# Designing a minibinder for a Cu(I)-responsive transcriptional regulator

The target is a Cu(I)-responsive transcriptional regulator from Pseudomonadota.

Target sequence: MNIGEAARASGVSAKMIRYYEQVGLIPAPLRLASGYRAYSEKDVHRLRFVRRARDLGFAVDEIQTLLDLWNDRSRHSADVKRIARGHIEDLQQRIASLQQMVDTLQTLMDCCAGDERPDCPILVGLERGADCSG

Starting binder sequence: SEIEKELKILEKAIQEFFDEIDELLKKLFKEAEIKDDKEVHEKIDLTVDLEMEADKVFDKAHNKLKNGKISLKEALAIVKIYKEKLDEIKAL

Co-folded model of the target and the binder:
């Protein structure tokens, strides 16, 4: 199938398919006699795997490790589980950081008097890092 | 046969076009890693879109030549149009 058909079948954009080839996450596909690239069912399955891993927030180098484990017939569930556990911890730290950002903005919003166009505590907080006590 | 000779000529022209696409994308993705620039990403998008359009158009031209519905000259003219579009992207 051509790259457009592979994109539709995998849910990976043609741009990202070409990027994944460049960085080595998928191999260069077979060229037809006319010289253009032909994607196989195996290529589509690999692209779906990469897409799903990207949707979970795995980095490119982590996805390469997961692909290597997936392609090895001796699947190492303990190794996969360890990688997933580390990623869960990273995601939990990011949730905590995002929650702190929400709390900061909520505090600044609570300081806002709600009148039109005075000095805004949100903008002052972004400018200086000050709280509304000053 | 004469049609087989003509098909090989067209196939070579098509292969050269896609080789140019491959070379340009290789360069642009490397540039995007060094310089996260909107212009580089736009060139990548244009190049990928051109590749996808060319895949469809060249497949049709190849089939029409094979079935005697167009001449080799007409088929090569189609490839030339896409080569000019690719050159325009390179010049941006």
């Amino acid at each position: 199938m051509n790259i457009g058909e592979a994109a539709r079948a995998s849910g990976v954009s043609a741009k990202m398919i070409r990027y994944y080839e460049q960085v080595g996450l998928i191999p260069a596909p077979l060229r037809l006699a006319s010289g253009y690239r032909a994607y196989s069912e195996k290529d589509v399955h690999r692209l779906r795997f990469v897409r799903r891993a990207r949707d979970l927030g795995f980095a490119v180098d982590e996805i390469q490790t997961l692909l290597d484990l997936w392609n090895d017939r001796s699947r190492h569930s303990a190794d996969v589980k360890r990688i997933a556990r580390g990623h869960i911890e990273d995601l939990q730290q990011r949730i905590a950081s995002l929650q702190q950002m929400v709390d900061t903005l909520q505090t600044l919003m609570d300081c806002c008097a709600g009148d039109e166009r005075p000095d805004c505590p949100i903008l002052v907080g972004l400018e200086r890092g000050a709280d509304c006590s000053g | 046969s004469e049609i087989e000779k003509e098909l090989k000529i067209l196939e070579k022209a098509i292969q050269e076009f896609f080789d140019e696409i491959d070379e340009l994308l290789k360069k642009l993705f490397k540039e995007a890693e060094i310089k996260d620039d909107k212009e580089v990403h736009e060139k990548i998008d244009l190049t990928v879109d051109l590749e996808m359009e060319a895949d469809k158009v060249f497949d049709k031209a190849h089939n029409k030549l094979k079935n005697g519905k167009i001449s080799l000259k007409e088929a090569l003219a189609i490839v030339k149009i896409y080569k000019e579009k690719l050159d325009e992207i390179k010049a941006l």

All structures and binding effects described here were predicted by computation, and none was measured.

## Design 1

The binder received D22N + I44L + D45M. In helix 1, D22 had formed salt bridges with target R18, R31 and R37. In helix 2, I44 had rested against target K15, and D45 had paired with its charge.

Computed binding stayed about level, so the starting sequence remained the working design. N22 hydrogen-bonded to target R18, M45 lay against target K15, and L44 only grazed that lysine. New contacts elsewhere, including a hydrogen bond from binder E33 to target Y19, may have offset the lost salt bridges.

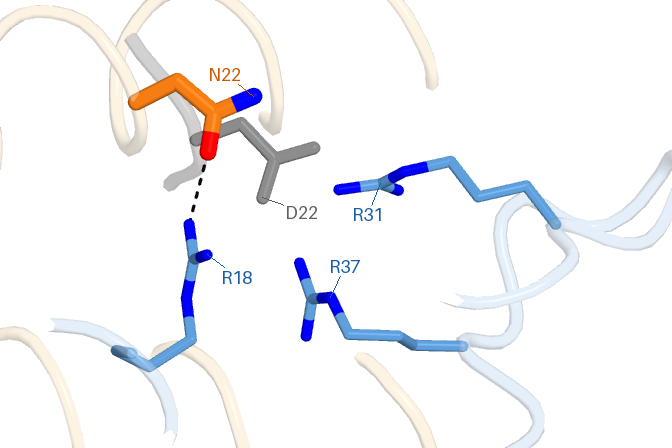
D22N with target R18, R31 and R37; close-ups show the old side chain in gray, the new one in orange and target residues in blue. The close-ups each come from a single predicted structure, whose polar contacts are dashed; the text goes by what most predictions agree on, which may be fewer bonds.

## Design 2

F18I + V48T changed two hydrophobic binder residues. F18 in helix 1 had covered target loop residues G35 and Y36, while V48 in helix 2 had sat against target A14 and K15.

The design was predicted to bind more weakly and was dropped. I18 reached the same loop residues, but T48 lost target A14. Isoleucine lacks a ring's flat face and threonine is more polar than valine, so either swap could have loosened the fit.

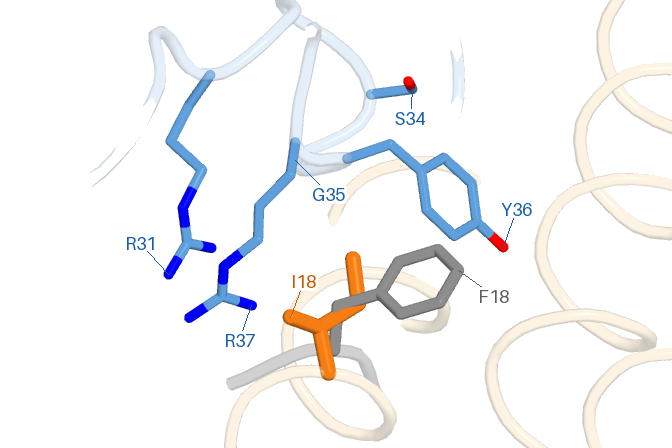
F18I beside target R31, S34, G35, Y36 and R37.

## Design 3

Next came Q15D + V48I + D55M. Binder Q15 had brushed target R31, V48 had contacted target A14 and K15, and D55, further along helix 2, had leaned on target Y36.

Computed binding went down sharply, and the working design stood. D15 gained a salt bridge with target R31, but I48 shifted to target K15 and R18, and M55 to target R37. Binder M52 also lost target A14. The bulkier side chains may have displaced helix 2, at a cost the new salt bridge could not repay.

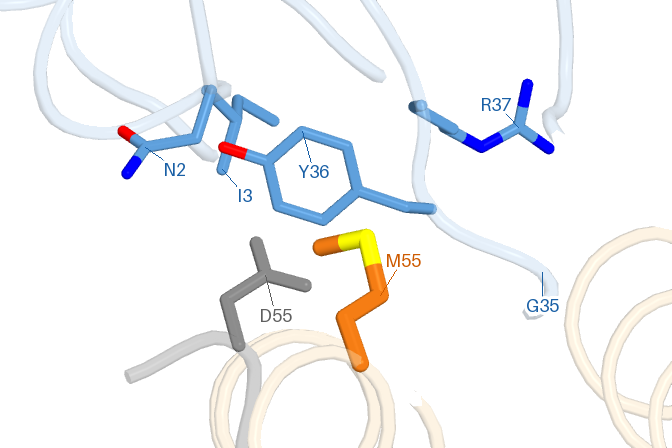
D55M among target N2, I3, G35, Y36 and R37.

## Design 4

K12E + Q15S altered helix 1 of the binder. K12 had made no lasting contact with the target, and Q15 had only skimmed target R31.

Predicted binding was essentially unchanged, and neither swap was kept. Neither E12 nor S15 engaged the target steadily, which probably explains why even a charge reversal mattered so little.

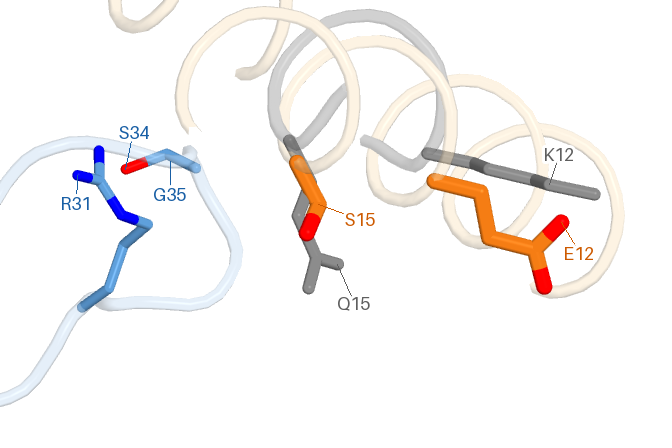
Q15S and K12E, with target R31, S34 and G35.

## Design 5

In F18Y + H41N, the binder ring lying over target G35 and Y36 acquired a hydroxyl. H41 in helix 2 had been in faint contact with target K15.

This binder was predicted to bind more tightly and became the working design. Y18 lay against target R31 and G35, while N41 remained marginal. Elsewhere, binder K26 made a backbone hydrogen bond with target Q22, binder E33 hydrogen-bonded to target Y19, and binder D59 met target S34. A ring with a polar tip plausibly suited this polar loop, although the effect of F18Y was not separated from that of H41N.

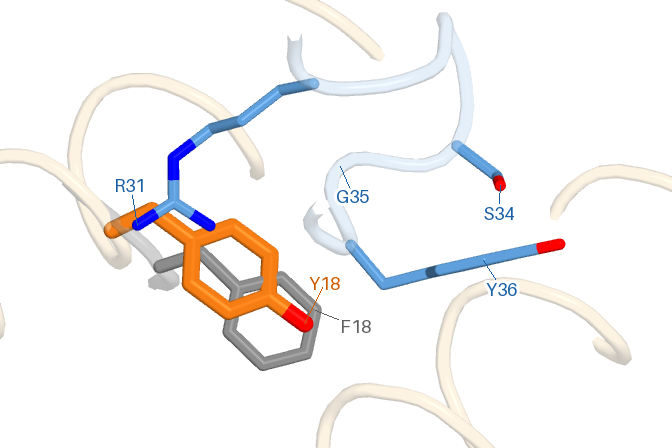
F18Y next to target R31, S34, G35 and Y36.

## Design 6

E11R + L25M + F29Q all fell in helix 1. Binder E11 had touched target A33, L25 had rested on target R18, and F29 had spanned target R18, Y19 and Q22.

The swaps were predicted to weaken binding greatly and were discarded. R11 added a hydrogen bond to the backbone of target A33, and M25 still met target R18, but Q29 retained only target Y19. Binder K26 and E33 lost their hydrogen bonds too. Removing the broad phenyl ring may have unseated this end of the helix.

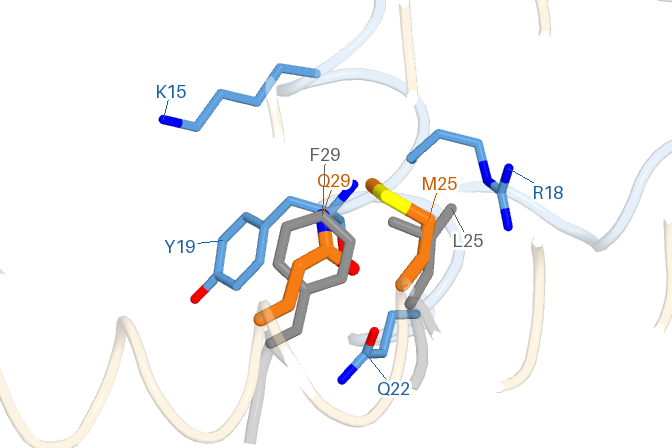
F29Q and L25M facing target K15, R18, Y19 and Q22.

## Design 7

This design carried I14R + L25P + N41L. Binder I14 had lain against target S34 and L25 against target R18, while N41 had just reached target K15.

It was predicted to bind far worse and was set aside. No reliable arrangement of the complex emerged, so new contacts could not be assigned. Proline is a natural suspect, because it cannot donate the backbone hydrogen bond that the middle of a helix needs.

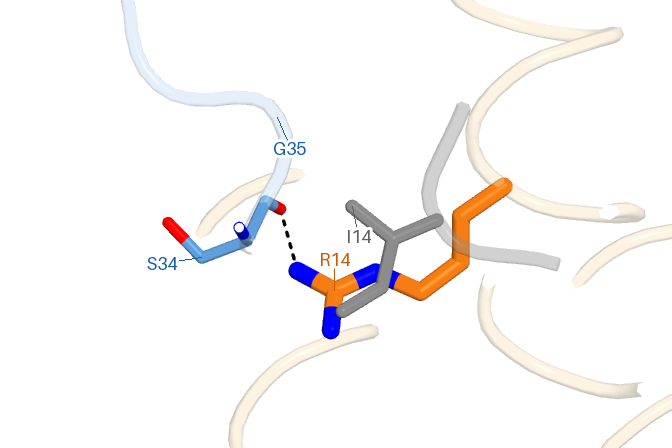
I14R near target S34 and G35.

## Design 8

Y18R + L25Q + D45Y replaced the binder's tyrosine at target R31 and G35, its leucine at target R18, and the aspartate paired with target K15.

Computed binding fell steeply, leaving design 5 in place. The binder's position was too uncertain for contacts to be read. Possible causes include putting a positive charge beside target R31 and making the hydrophobic position 25 polar.

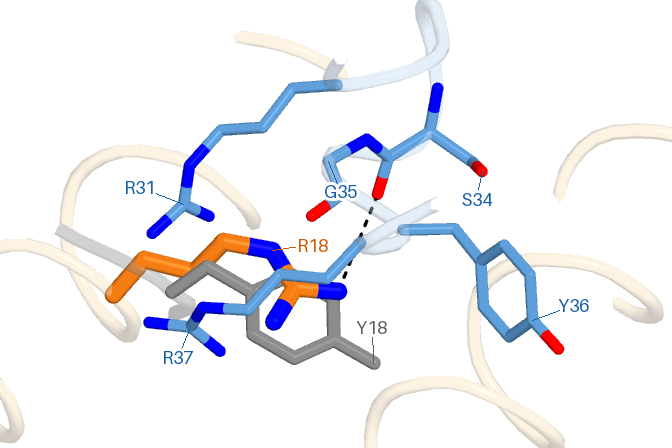
Y18R with target R31, S34, G35, Y36 and R37.

## Design 9

The swaps were D22G + F58L. Binder D22 had bridged to target R18, R31 and R37, whereas F58 in helix 2 had made only glancing contact with target S34.

The binder was predicted to bind about as well as before, and the swaps were not adopted. G22 hardly reached target R18, and L58 had no stable partner. The contacts do not explain this tolerance, but together with design 1 it suggests that D22's salt bridges contributed little overall. Exposed ion pairs often gain little over contact with water.

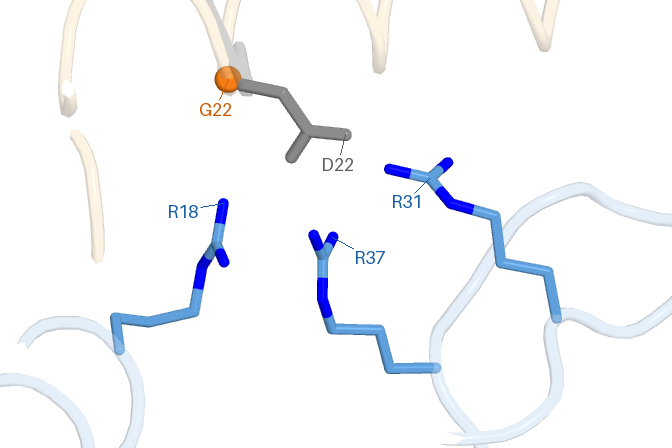
D22G opposite target R18, R31 and R37.

## Design 10

I14N + Q15S + K56V came next. Binder I14 had rested against target S34, while Q15 and the helix 2 residue K56 had no steady target partners in the working design.

Computed binding went up, and this became the new working design. N14 hydrogen-bonded to the backbone of target S34, while S15 and V56 lightly touched target R31 and N2, respectively. Salt bridges appeared from binder D19 to target R31 and from binder E51 to target R37, although a few contacts, including binder E33's hydrogen bond, were lost. An amide suits exposed loop backbone, and Q15S had shown little effect in design 4, so I14N is a plausible but unproven source of the gain.

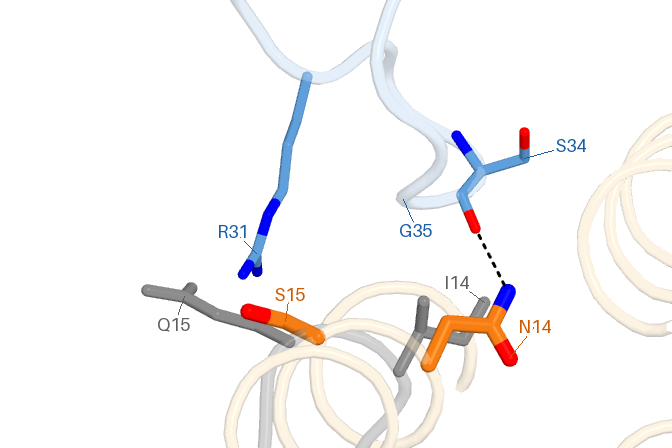
I14N and Q15S alongside target R31, S34 and G35.

## Design 11

K26Y + K30Y + E51D touched both binder helices. K26 had contacted target Q22 and made a backbone hydrogen bond with it, and K30 had grazed the same residue. E51 in helix 2 had paired with target R18 and R37.

The combination was predicted to weaken binding and was not kept. Y26 and D51 preserved the old interactions, while Y30 had no steady partner. However, binder Y18 lost target Y36, D19 lost target R31, and H62 lost target A33. The shorter acid may have pulled the binder out of its earlier fit, though the contacts give no clear answer.

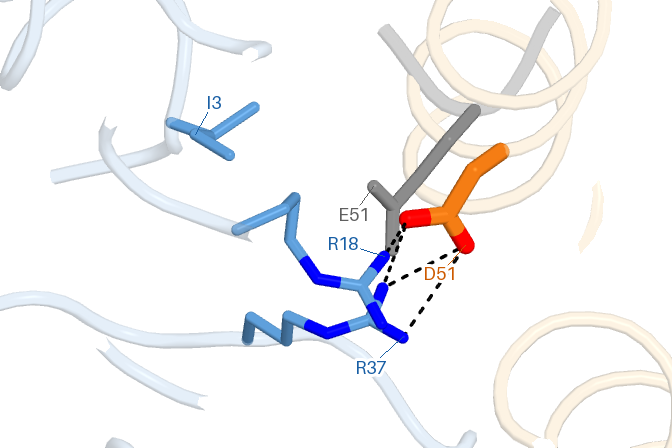
E51D with target I3, R18 and R37.

## Design 12

M52L + N63K changed helix 2, where binder M52 had sat against target A14 and N63 had no regular target contact.

There was no appreciable change in computed binding, so design 10 stayed. L52 touched target I3 as well as A14, and K63 remained uninvolved. This small nonpolar patch apparently accepted either hydrophobic side chain.

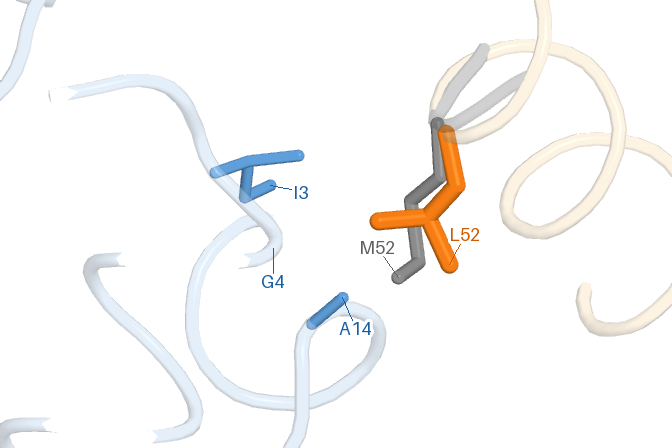
M52L beside target I3, G4 and A14.

## Design 13

With Y18H + K26N, two binder side chains became smaller. Y18 had covered target G35 and Y36, and K26 had lain against target Q22 with a backbone hydrogen bond.

The result was predicted to bind worse and was dropped. H18 kept both loop contacts and hydrogen-bonded to the backbone of target G35, while N26 hydrogen-bonded to target Q22. Binder H62 lost target A33. The smaller side chains may have buried less surface, outweighing the added polar contact.

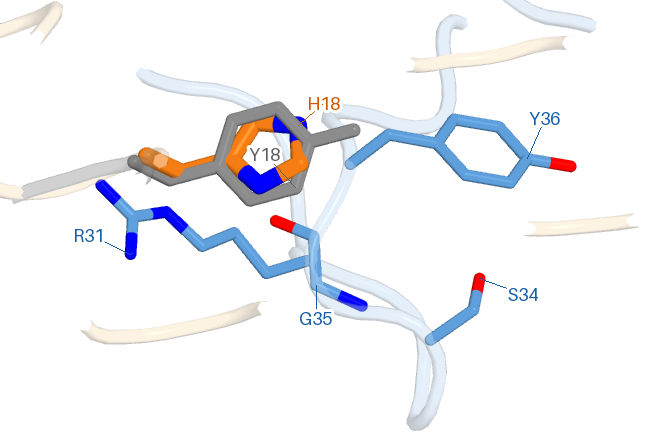
Y18H against target R31, S34, G35 and Y36.

## Design 14

N14H + D45A + D55T replaced three polar binder residues. N14 had bonded to the backbone of target S34, D45 had paired with target K15, and D55 had leaned on target Y36.

Computed binding went down, and the working design was retained. H14 only brushed target S34, A45 lost its partner, and T55 met target N2 and Y36. Binder D59 also lost its hydrogen bond to target S34. Since design 1 had tolerated losing the charge at position 45, the weakened hold on the loop is a reasonable explanation.

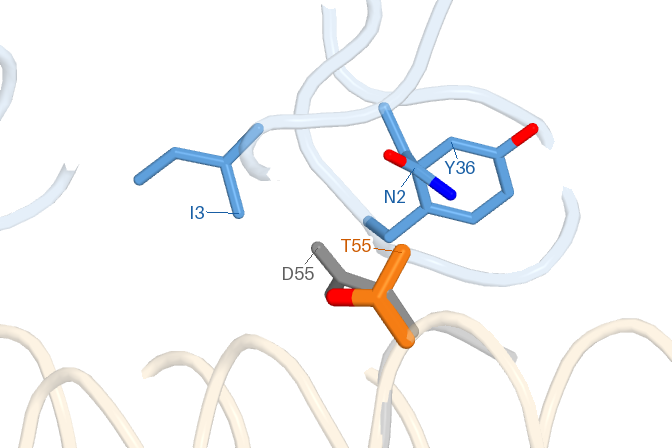
D55T near target N2, I3 and Y36.

## Design 15

The binder was given E11Q + Y18F + D19N. E11 had touched target A33, Y18 had lain over target G35 and Y36, and D19 had formed a salt bridge with target R31.

This design was predicted to bind more weakly and was not carried forward. Q11 and F18 kept their contacts, but N19 let go of target R31. The missing salt bridge, the missing tyrosine hydroxyl, or reduced negative charge near a basic surface could each have contributed.

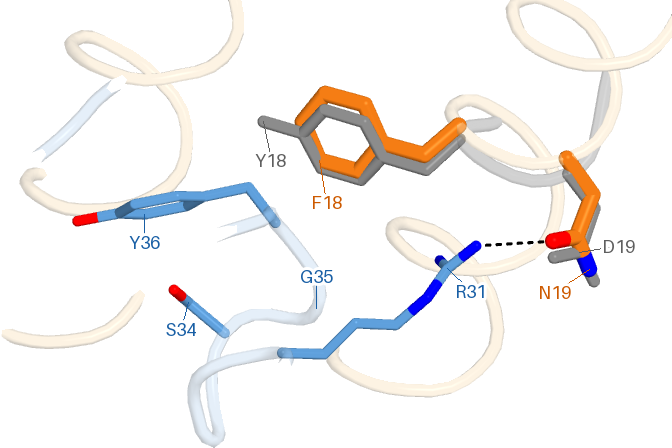
Y18F and D19N with target R31, S34, G35 and Y36.

## Design 16

In S15K + I44V + E51V, the residues replaced were binder S15, at the fringe of target R31; I44, against target K15; and E51, paired with target R18 and R37.

The binder was predicted to bind much more weakly, and the swaps were rejected. Its placement on the target could not be modelled with confidence. Removing an acid and adding a lysine near the target's arginines probably spoiled the charge match.

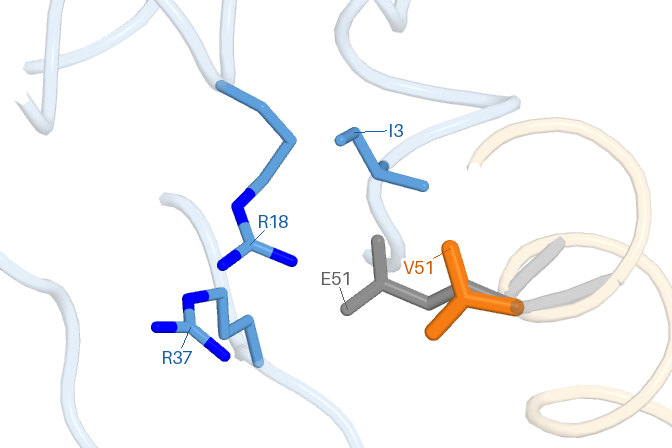
E51V with target I3, R18 and R37, the variant laid onto the earlier design's pose.

## Design 17

D19L + K26R + F29V ran along helix 1. Binder D19 had paired with target R31, K26 had held target Q22, and F29 had stretched across target R18, Y19 and Q22.

These swaps were predicted to weaken binding and were left out. L19 had no lasting contact, R26 scarcely reached target Q22, and V29 kept target Y19 and Q22 but lost R18. As in designs 6 and 15, losing either the large ring or the acid may have been costly.

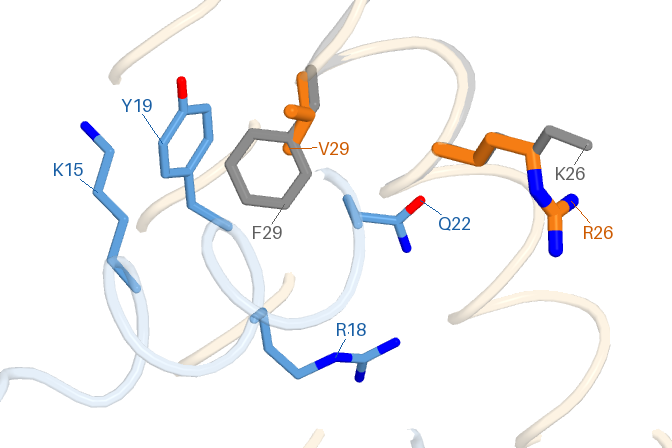
F29V and K26R facing target K15, R18, Y19 and Q22.

## What the target wants from a binder

Design 10 was the best overall, carrying I14N + Q15S + F18Y + H41N + K56V relative to the start. It was predicted to bind far better than the starting binder, with a confidently modelled interface.

Final binder sequence: SEIEKELKILEKANSEFYDEIDELLKKLFKEAEIKDDKEVNEKIDLTVDLEMEADVVFDKAHNKLKNGKISLKEALAIVKIYKEKLDEIKAL

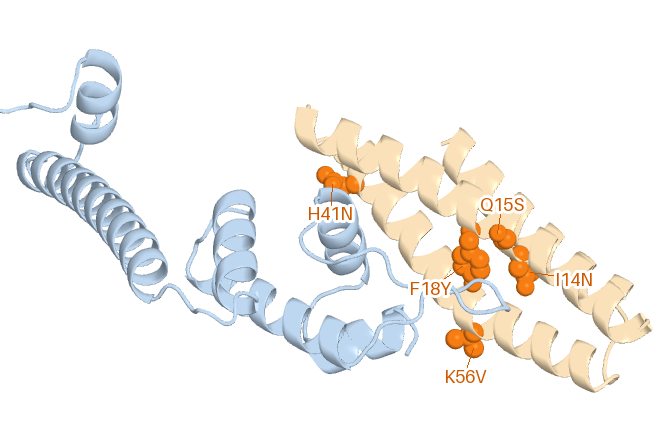
The whole final complex, with the target in pale blue, the binder in pale orange and side chains that differ from the start as orange spheres.

Because swaps were made in groups, preferences at single positions are inferences. Along the target loop from R31 to R37, the predictions favor tyrosine at binder position 18 to cover target G35 and Y36, and asparagine at 14 to bond to the backbone of target S34. Binder D55, D59 and H62 meet the same loop from helix 2.

Against the target helix running through A14 to Q22, they favor hydrophobic binder residues: leucine at 25, a broad phenylalanine at 29, valine at 48, and methionine or leucine at 52. Lysine at binder position 26 holds target Q22, and isoleucine or leucine serves at 44 near target K15.

They also favor aspartate at binder position 19 for target R31, and glutamate at 51 for target R18 and R37. The binder's salt bridges from D22 and D45 appeared more dispensable.

The predictions argue against proline within helix 1, new positive charges beside the target's arginines, smaller side chains at binder positions 18 and 29, and replacing valine 48 with either a bulkier or a more polar residue.